The target is precorrin-3B C17-methyltransferase, from bacteria.

Target sequence: MEIEVVPGITAASGGAAVLGAPLMHDFAVISLSDLLTPWETIEKRLECAAQADFVICLYNPSSRKRADYLHRACEQILKYRSPENVCGIVRNIGRDGESARILSLGELKNTAVDMFSTVFIGNSKTMELGGKMVTPRGYKDV

Starting binder: RKIRLVYNPVPHVTPGEIQAQLDRVVNRYKRNGGGKISVPIFLAPDVLDDFLRALRARAEAWERQQ

Predicted complex (target, then binder):
Amino acid sequence: MEIEVVPGITAASGGAAVLGAPLMHDFAVISLSDLLTPWETIEKRLECAAQADFVICLYNPSSRKRADYLHRACEQILKYRSPENVCGIVRNIGRDGESARILSLGELKNTAVDMFSTVFIGNSKTMELGGKMVTPRGYKDV
Amino acid sequence: RKIRLVYNPVPHVTPGEIQAQLDRVVNRYKRNGGGKISVPIFLAPDVLDDFLRALRARAEAWERQQ
Repeated sequence: MEIEVVPGITAASGGAAVLGAPLMHDFAVISLSDLLTPWETIEKRLECAAQADFVICLYNPSSRKRADYLHRACEQILKYRSPENVCGIVRNIGRDGESARILSLGELKNTAVDMFSTVFIGNSKTMELGGKMVTPRGYKDV
Repeated sequence: RKIRLVYNPVPHVTPGEIQAQLDRVVNRYKRNGGGKISVPIFLAPDVLDDFLRALRARAEAWERQQ
């Protein structure tokens, strides 16, 4: 018997659709779970993505045992990004109880999230337009 | 005899949700007589390998009884 796994919709793509268009430029998807990846490695990945002005999508932003990892990730990113940087949180992507919130990176740092959340940290060009999170391509407008 | 899984990664999935999806795929395979099926699944990445192993074990156990 053969089992084939084919791609569907990632949480990054699904959450982006709820928020608007945050991933219309270069982005990184980084998990904050340190179960198999040392936190030191996660920090390096965050630093590199922040320095390179990537849109950053965070998987596994919190758990009951490690509720402070989102705060620590935001502190790392704030070394390179403005606290006014546009961010978004989407909960329960594609499921009952789906919700979204757009907020600043400074606000995100002190925001509680749960294990059902996916976090989006925009790049330097990301903006909120009409209640949506949008990352344009290039220097000119979208 | 082929099972196609359309994999939709999600950040978290409960044990109950994992089991319900496994049952659904296995039941559909059985209802289709072991013919080719295509079924969406919604799983966190860290449980995918265990899901695939459990699916294979259940499908092959059923096939041996046919």

Every structure here, and every verdict on whether a mutation helps, harms or leaves binding alone, comes from computation rather than measurement.

Round 1 makes the mutation P9S in the binder's first strand, and the prediction is about level with the start. The starting design cannot be placed reliably on the target, whereas S9 forms backbone hydrogen bonds with target I9 and A11 and a further bond to the A11 backbone. Serine has the amide hydrogen that proline lacks, but the new bonds bring no clear predicted gain. The start remains the incumbent.

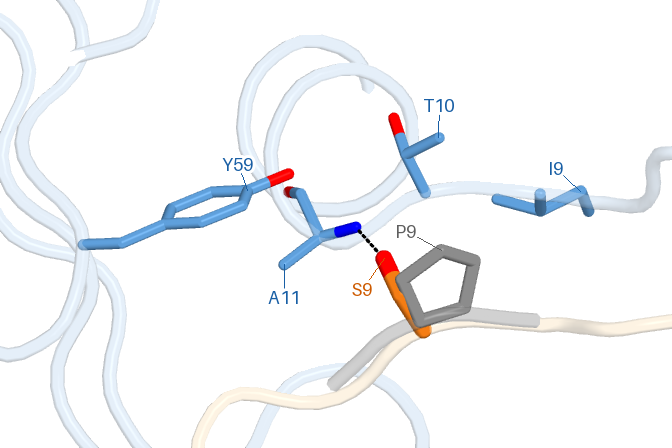
P9S near target I9, T10, A11 and Y59, with the old side chain in gray, the new one in orange and target residues in blue. Each close-up shows one of several predicted models, with close polar atoms joined by dashes; the text counts only contacts that most of the models share.

Round 2 tries R4Y in the same strand, with essentially no change in predicted binding. An aromatic ring replaces a flexible cation, but neither version settles into a dependable binding mode, so there are no contacts to compare. R4 stays.

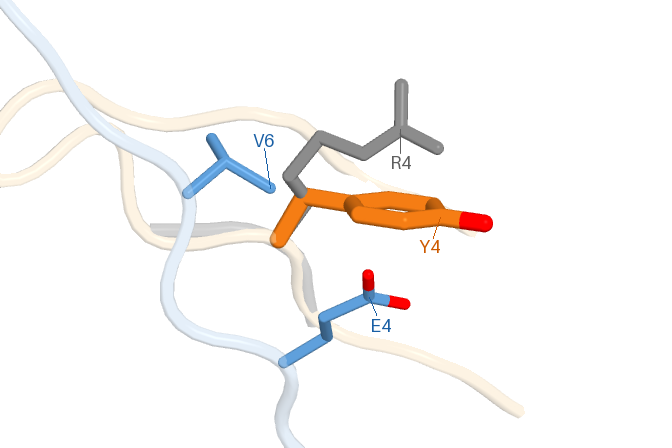
R4Y beside target E4 and V6, with the old binder overlaid on the new pose.

Round 3 pairs Y7H with D46E and comes out ahead in the prediction. The binder now has a defined position, with the backbone of H7 hydrogen-bonded to target V6 and G8, as when a strand joins the edge of a sheet. E46, in the second helix, makes no lasting contact with the target. Histidine may suit the pairing better than the larger tyrosine, though neither mutation is tested alone. Both enter the incumbent.

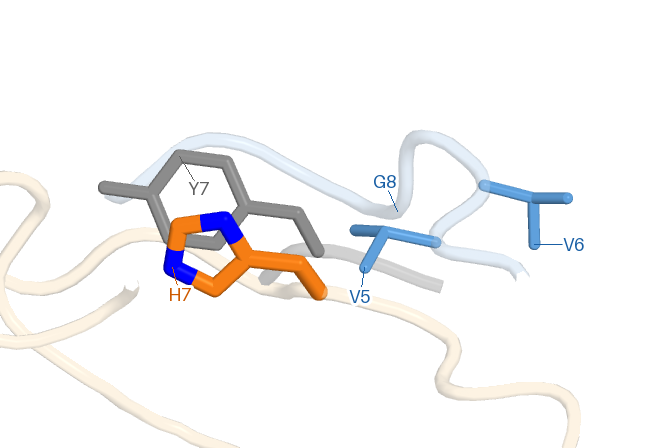
Y7H alongside target V5, V6 and G8.

In round 4, L5I and H7L together are predicted to bind worse. In the incumbent, L5 rests against target I3 and shares backbone hydrogen bonds with E4 and V6, while H7 continues the pairing. The variant has no reliable placement. Both new residues could form the same main-chain bonds, which suggests that side-chain shape or polarity matters at one or both sites. Neither is kept.

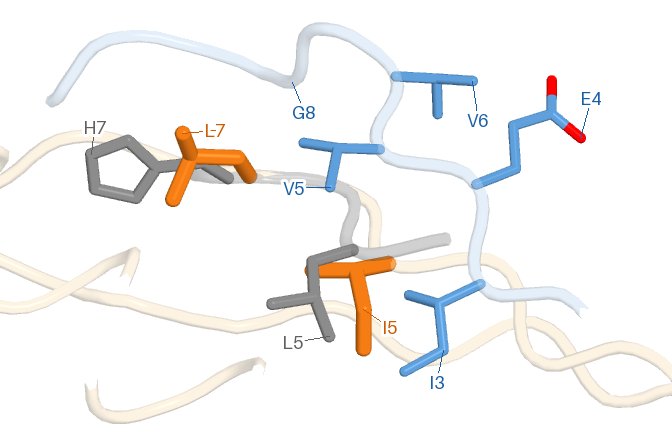
L5I and H7L along target I3, E4, V5, V6 and G8.

Round 5 combines H7Y with N8Q and falls far behind in the prediction. Besides the backbone bonds of H7, the incumbent has N8 lying against target G8 and hydrogen-bonding to the backbone of I9. The variant's position becomes uncertain. Glutamine may hold its amide too far out, or the returning tyrosine may be responsible. H7 and N8 remain.

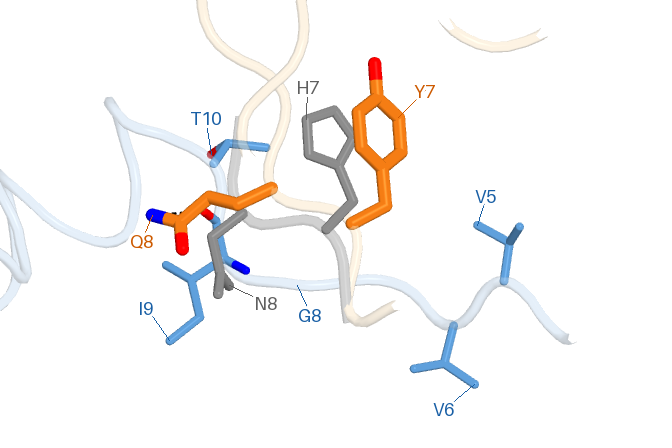
H7Y and N8Q near target V5, V6, G8, I9 and T10.

Round 6 introduces T14Y, which is predicted to bind worse. This residue, in the loop after the binder's first strand, touches target F116 as either threonine or tyrosine, so the contacts alone do not explain the loss. A ring next to a phenylalanine looks attractive, but the compact threonine may fit the loop better, and it is retained.

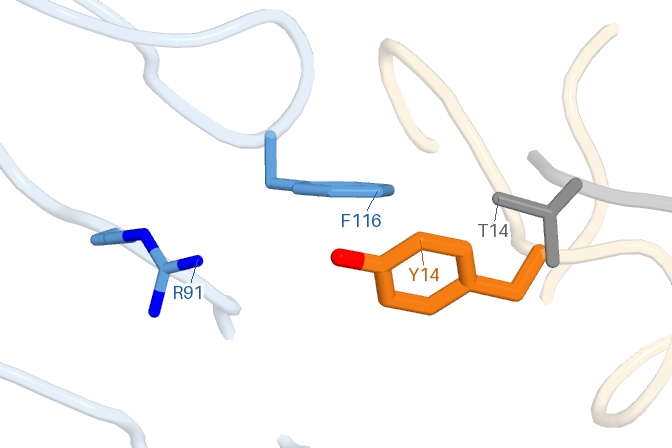
T14Y with target R91 and F116.

With Y29I and E63L, round 7 roughly ties the incumbent in the prediction. Both helical positions originally touch target M1. L63 still does, but I29 does not. Elsewhere, binder I3 gains contact with target I3, while binder N8 and E60 lose theirs with target G8 and M1, respectively. The gains and losses may offset each other, and the pair is set aside.

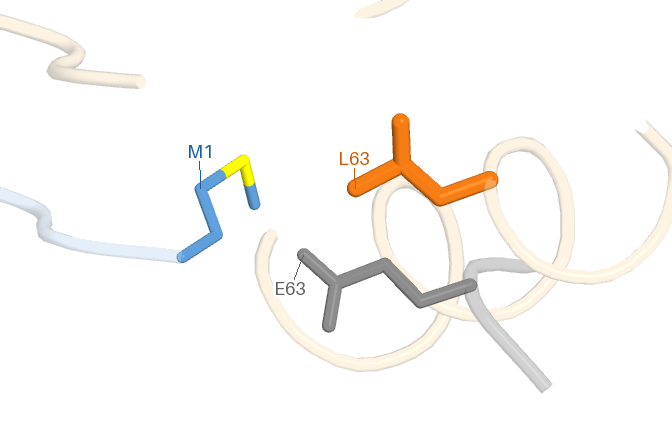
E63L next to target M1.

Round 8 shortens an acid in the first helix with E17D, and the design is predicted to bind better. Either carboxylate forms a salt bridge with target R95, and binder P9 actually loses a backbone hydrogen bond to target A11. The contacts therefore leave the gain unexplained, although the shorter side chain may suit the geometry of this particular design. D17 joins the incumbent.

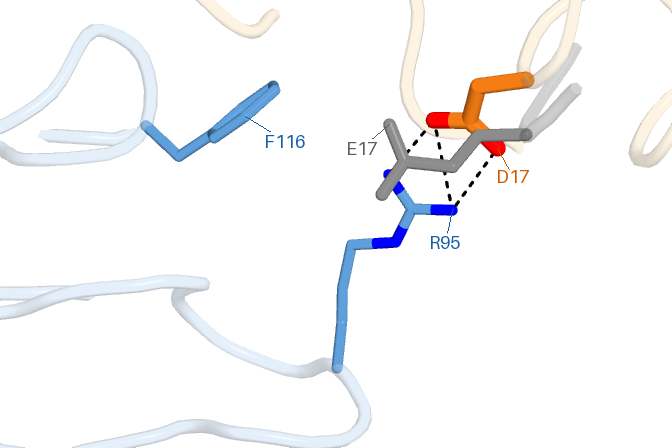
E17D with target R95 and F116.

F42L, in round 9, comes out far behind in the prediction. F42 sits on the binder's second strand and leans against target R95, whose long side chain offers a good surface for an aromatic ring. With the smaller leucine, the binder can no longer be positioned with confidence. In this sequence the ring seems to provide needed support, and it stays.

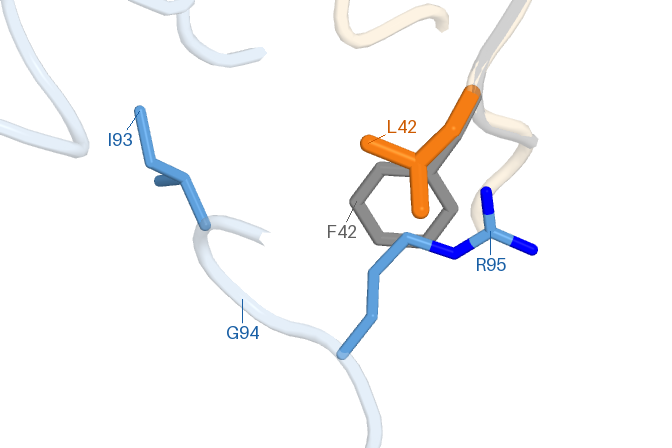
F42L near target I93, G94 and R95, with the variant overlaid on the earlier design's pose.

Round 10 brings Q21T and E60Q, and the pair is predicted to bind much worse. Binder Q21 only grazes target R95, and T21 loses even that. At position 60, contact with target M1 fades, while binder R56 gains contact there. These shifts seem small for so large a drop. Threonine's poor fit to helices or the loss of a negative charge could contribute. Both mutations are dropped.

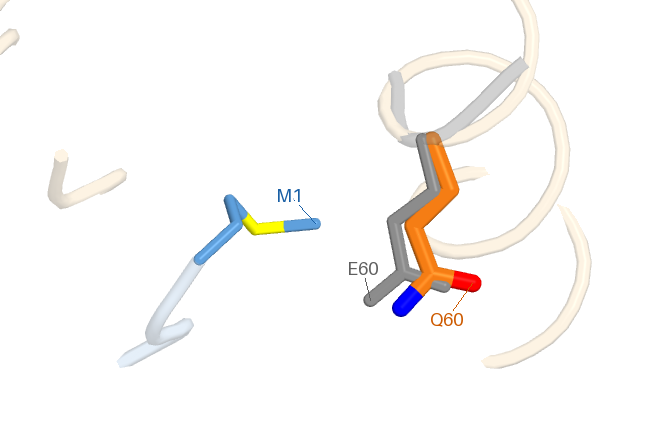
E60Q beside target M1, with the old binder overlaid on the new pose.

Round 11 tests N8D with H12G and lands far behind in the prediction. The incumbent's N8 hydrogen-bonds to the backbone of target I9, and its H12 nestles against M115 and F116. The variant has no trustworthy docking position. Aspartate lacks asparagine's side-chain hydrogen-bond donor, while glycine removes the ring and loosens the loop, so either could be at fault. Neither is adopted.

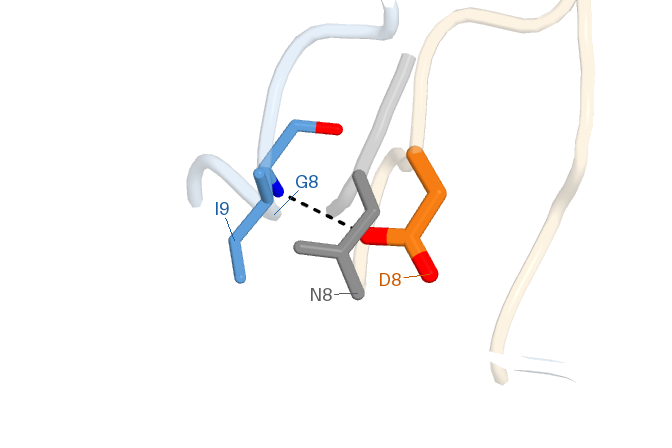
N8D near target G8 and I9.

In round 12, R1Q and K2Q come out ahead in the prediction. Q1 keeps the backbone hydrogen bond to target E2 but gives up arginine's contact with M1. Q2 still touches E2 but loses lysine's contact and salt bridge with E4. Farther away, binder P9 gains contact with target T10, and binder E63 eases away from M1. The gain is not obvious from these contacts, but it shows that this design can spare the salt bridge. Both glutamines are carried forward.

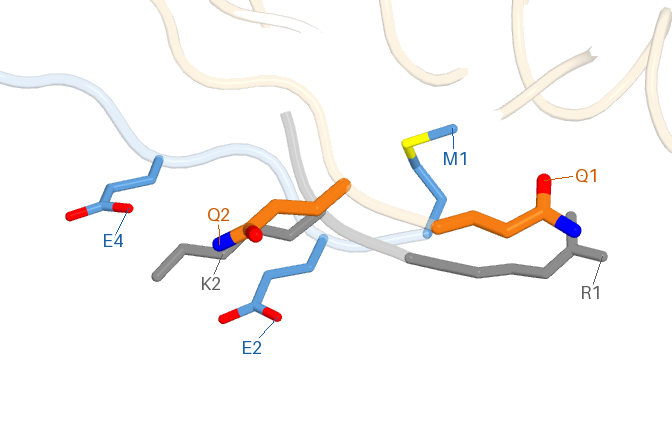
R1Q and K2Q with target M1, E2 and E4.

Round 13 makes two reversions, Q2K and D17E, and is predicted to bind much worse. The restored lysine only brushes target E2 and does not recover its salt bridge with E4. Position 17 stays paired with target R95, and binder P9 loses its contact with T10. A slightly altered seating of the strand may be involved, since restoring a charge has not restored its partner. The incumbent keeps Q2 and D17.

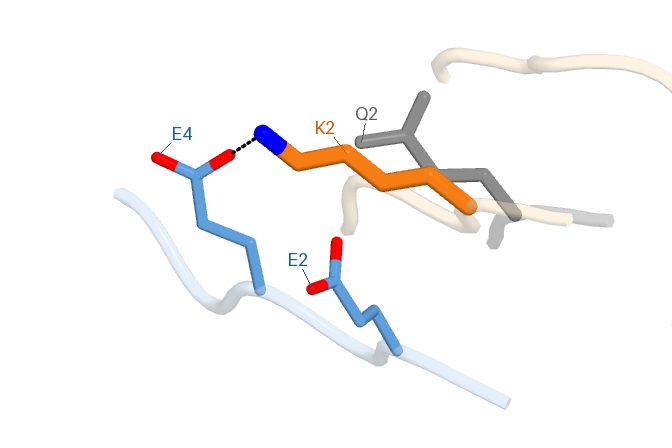
Q2K beside target E2 and E4.

Round 14 combines P9N, P11E and A59M, and the prediction puts it far behind. In the incumbent, binder P9 touches target T10, P11 lies against Y59, and A59 just reaches M1. The variant cannot be placed reliably. Losing both prolines may relax the end of the strand and the following loop, and glutamate is a poor substitute for a proline ring against tyrosine. The bulkier methionine may also play a part. All three are discarded.

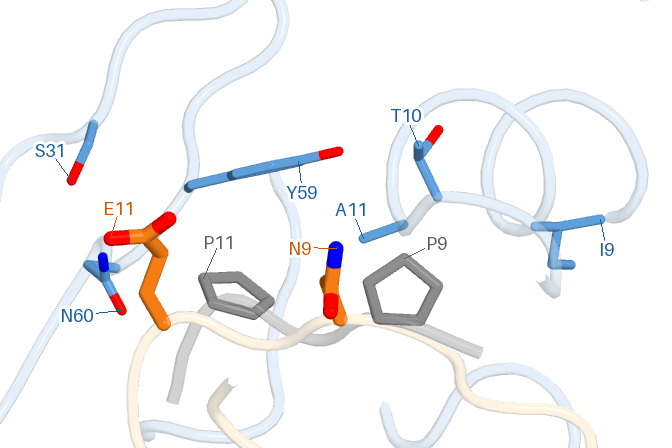
P9N and P11E near target I9, T10, A11, S31, Y59 and N60.

For round 15, I3W and L55M are predicted to bind much worse. Binder I3 contacts target M1 and pairs through its backbone with E2 and E4, while L55 covers target I3 from the second helix. No dependable binding mode survives. Tryptophan may be too large here, or flexible methionine may pack less well than leucine. The original residues stay.

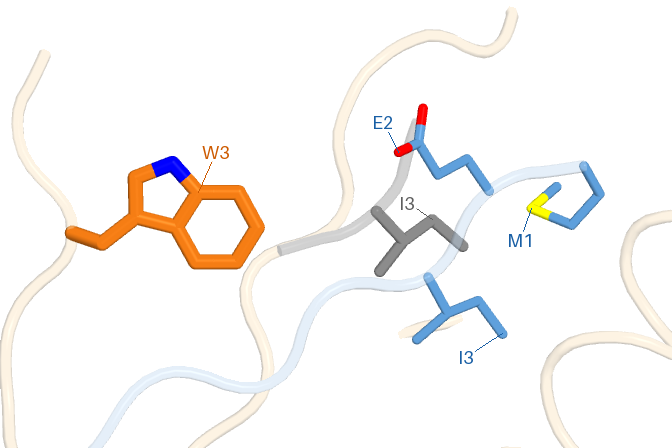
I3W near target M1, E2 and I3, with the variant overlaid on the earlier design's pose.

Round 16, with E60D and E63M, leaves predicted binding about where it was. D60 only skims target M1, and M63 loses the faint contact that glutamate had, but binder R56 and A59 close in on M1. Neighbors along the helix seem able to share this job. It also suggests that the weaker contact at position 60 was not enough to explain round 10. The incumbent is unchanged.

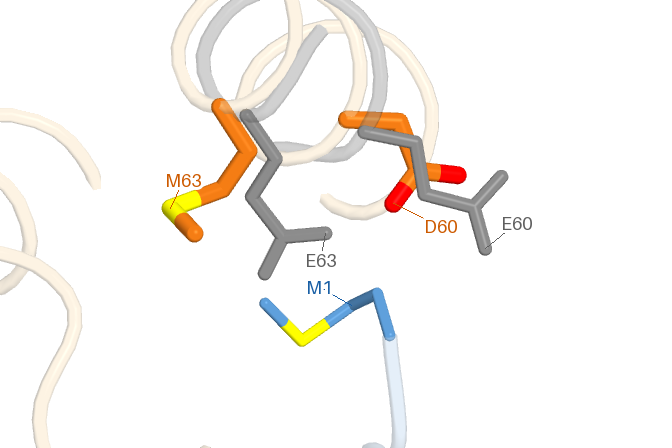
E60D and E63M around target M1.

Round 17 makes the single mutation L5N and comes out far behind in the prediction. Leucine lies against target I3 while its backbone bonds to E4 and V6. With asparagine, the placement becomes uncertain. A polar amide is a poor partner for isoleucine, and asparagine is less inclined to form strands, so both packing and pairing probably suffer. L5 is kept.

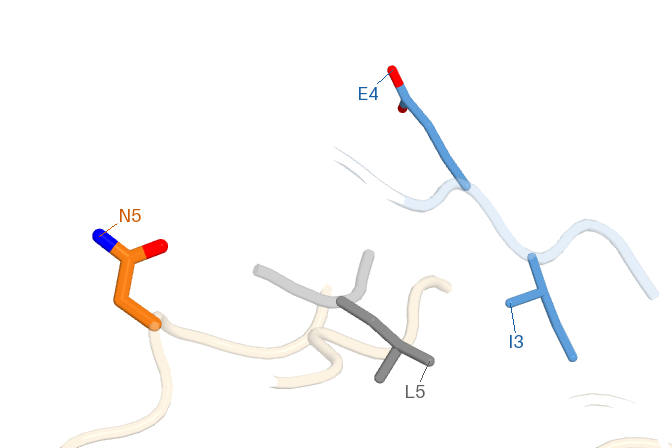
L5N near target I3 and E4, with the variant overlaid on the earlier design's pose.

Round 18 tries F42L on the incumbent that now carries Q1 and Q2, and it is predicted to bind much worse. F42 here contacts both target G94 and R95, and the leucine variant again has no secure position. As in round 9, the ring appears to matter in a design carrying D17, and F42 remains.

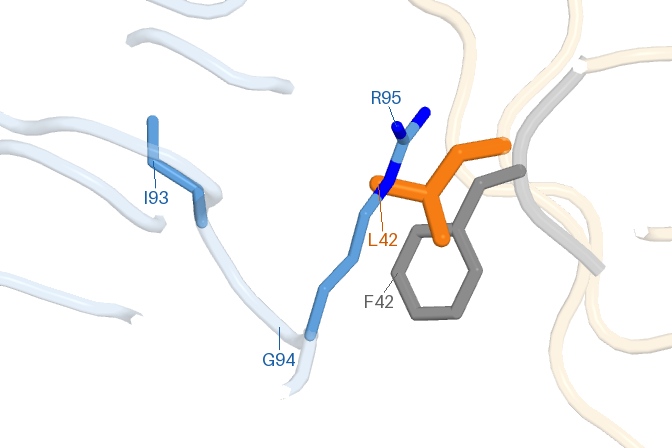
F42L with target I93, G94 and R95.

Round 19 joins Q2K, D17E and F42L, and comes out ahead in the prediction. K2 now touches target E2 and E4 and forms the salt bridge with E4. E17 pairs with R95, and L42 takes over the contacts with G94 and R95. Binder N8 gains contact with target I9, P9 regains its backbone bond to A11, and P11 also meets A11. These same mutations fared badly when divided between rounds 13 and 18, so their effects depend on one another. Perhaps the longer E17 and smaller L42 fit around R95 together, though the role of K2 cannot be separated. All three are kept.

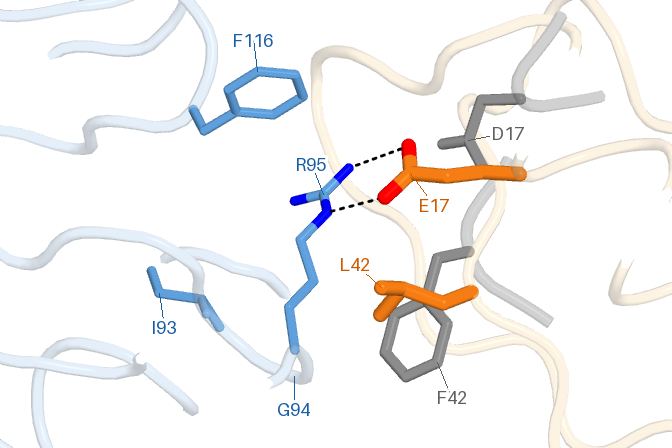
F42L and D17E with target I93, G94, R95 and F116.

This is the best design overall. It differs from the start by R1Q, Y7H, F42L and D46E, has a confidently modelled interface, and is predicted to bind far better.

Final binder: QKIRLVHNPVPHVTPGEIQAQLDRVVNRYKRNGGGKISVPILLAPEVLDDFLRALRARAEAWERQQ

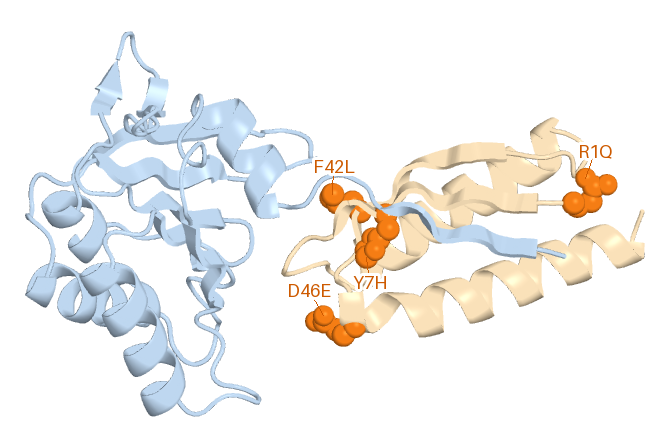
The whole final complex, with the target in pale blue, the binder in pale orange and the side chains that differ from the start as orange spheres.

For this target, the predictions favor a binder strand that pairs with the backbone from E2 to A11. Along that strand, they favor aliphatic side chains at binder I3 and L5 against target M1 and I3, histidine at position 7, and the short amide of N8 reaching the backbone of target I9. Binder K2 and R4 complement target E4, although the lysine's salt bridge is not always needed. The helices add nonpolar cover, with binder L52 on target V5 and L55 on target I3, while the contacts around target M1 tolerate some rearrangement.

At the far end of the strand, the predictions favor keeping binder P9 and P11 by target T10, A11 and Y59, H12 against M115 and F116, and a compact T14 beside F116. Target R95 calls for an acid at binder position 17 and a hydrophobic side chain at 42, chosen as a set with position 2: Q2, D17 and F42 do well together, and K2, E17 and L42 do better in the model. The things to avoid are partial swaps between those sets, a polar residue like asparagine at 5 and a bulky ring at 14. Tryptophan at 3, glycine at 12 and the loss of both prolines also call for caution, though each fared badly only alongside other mutations.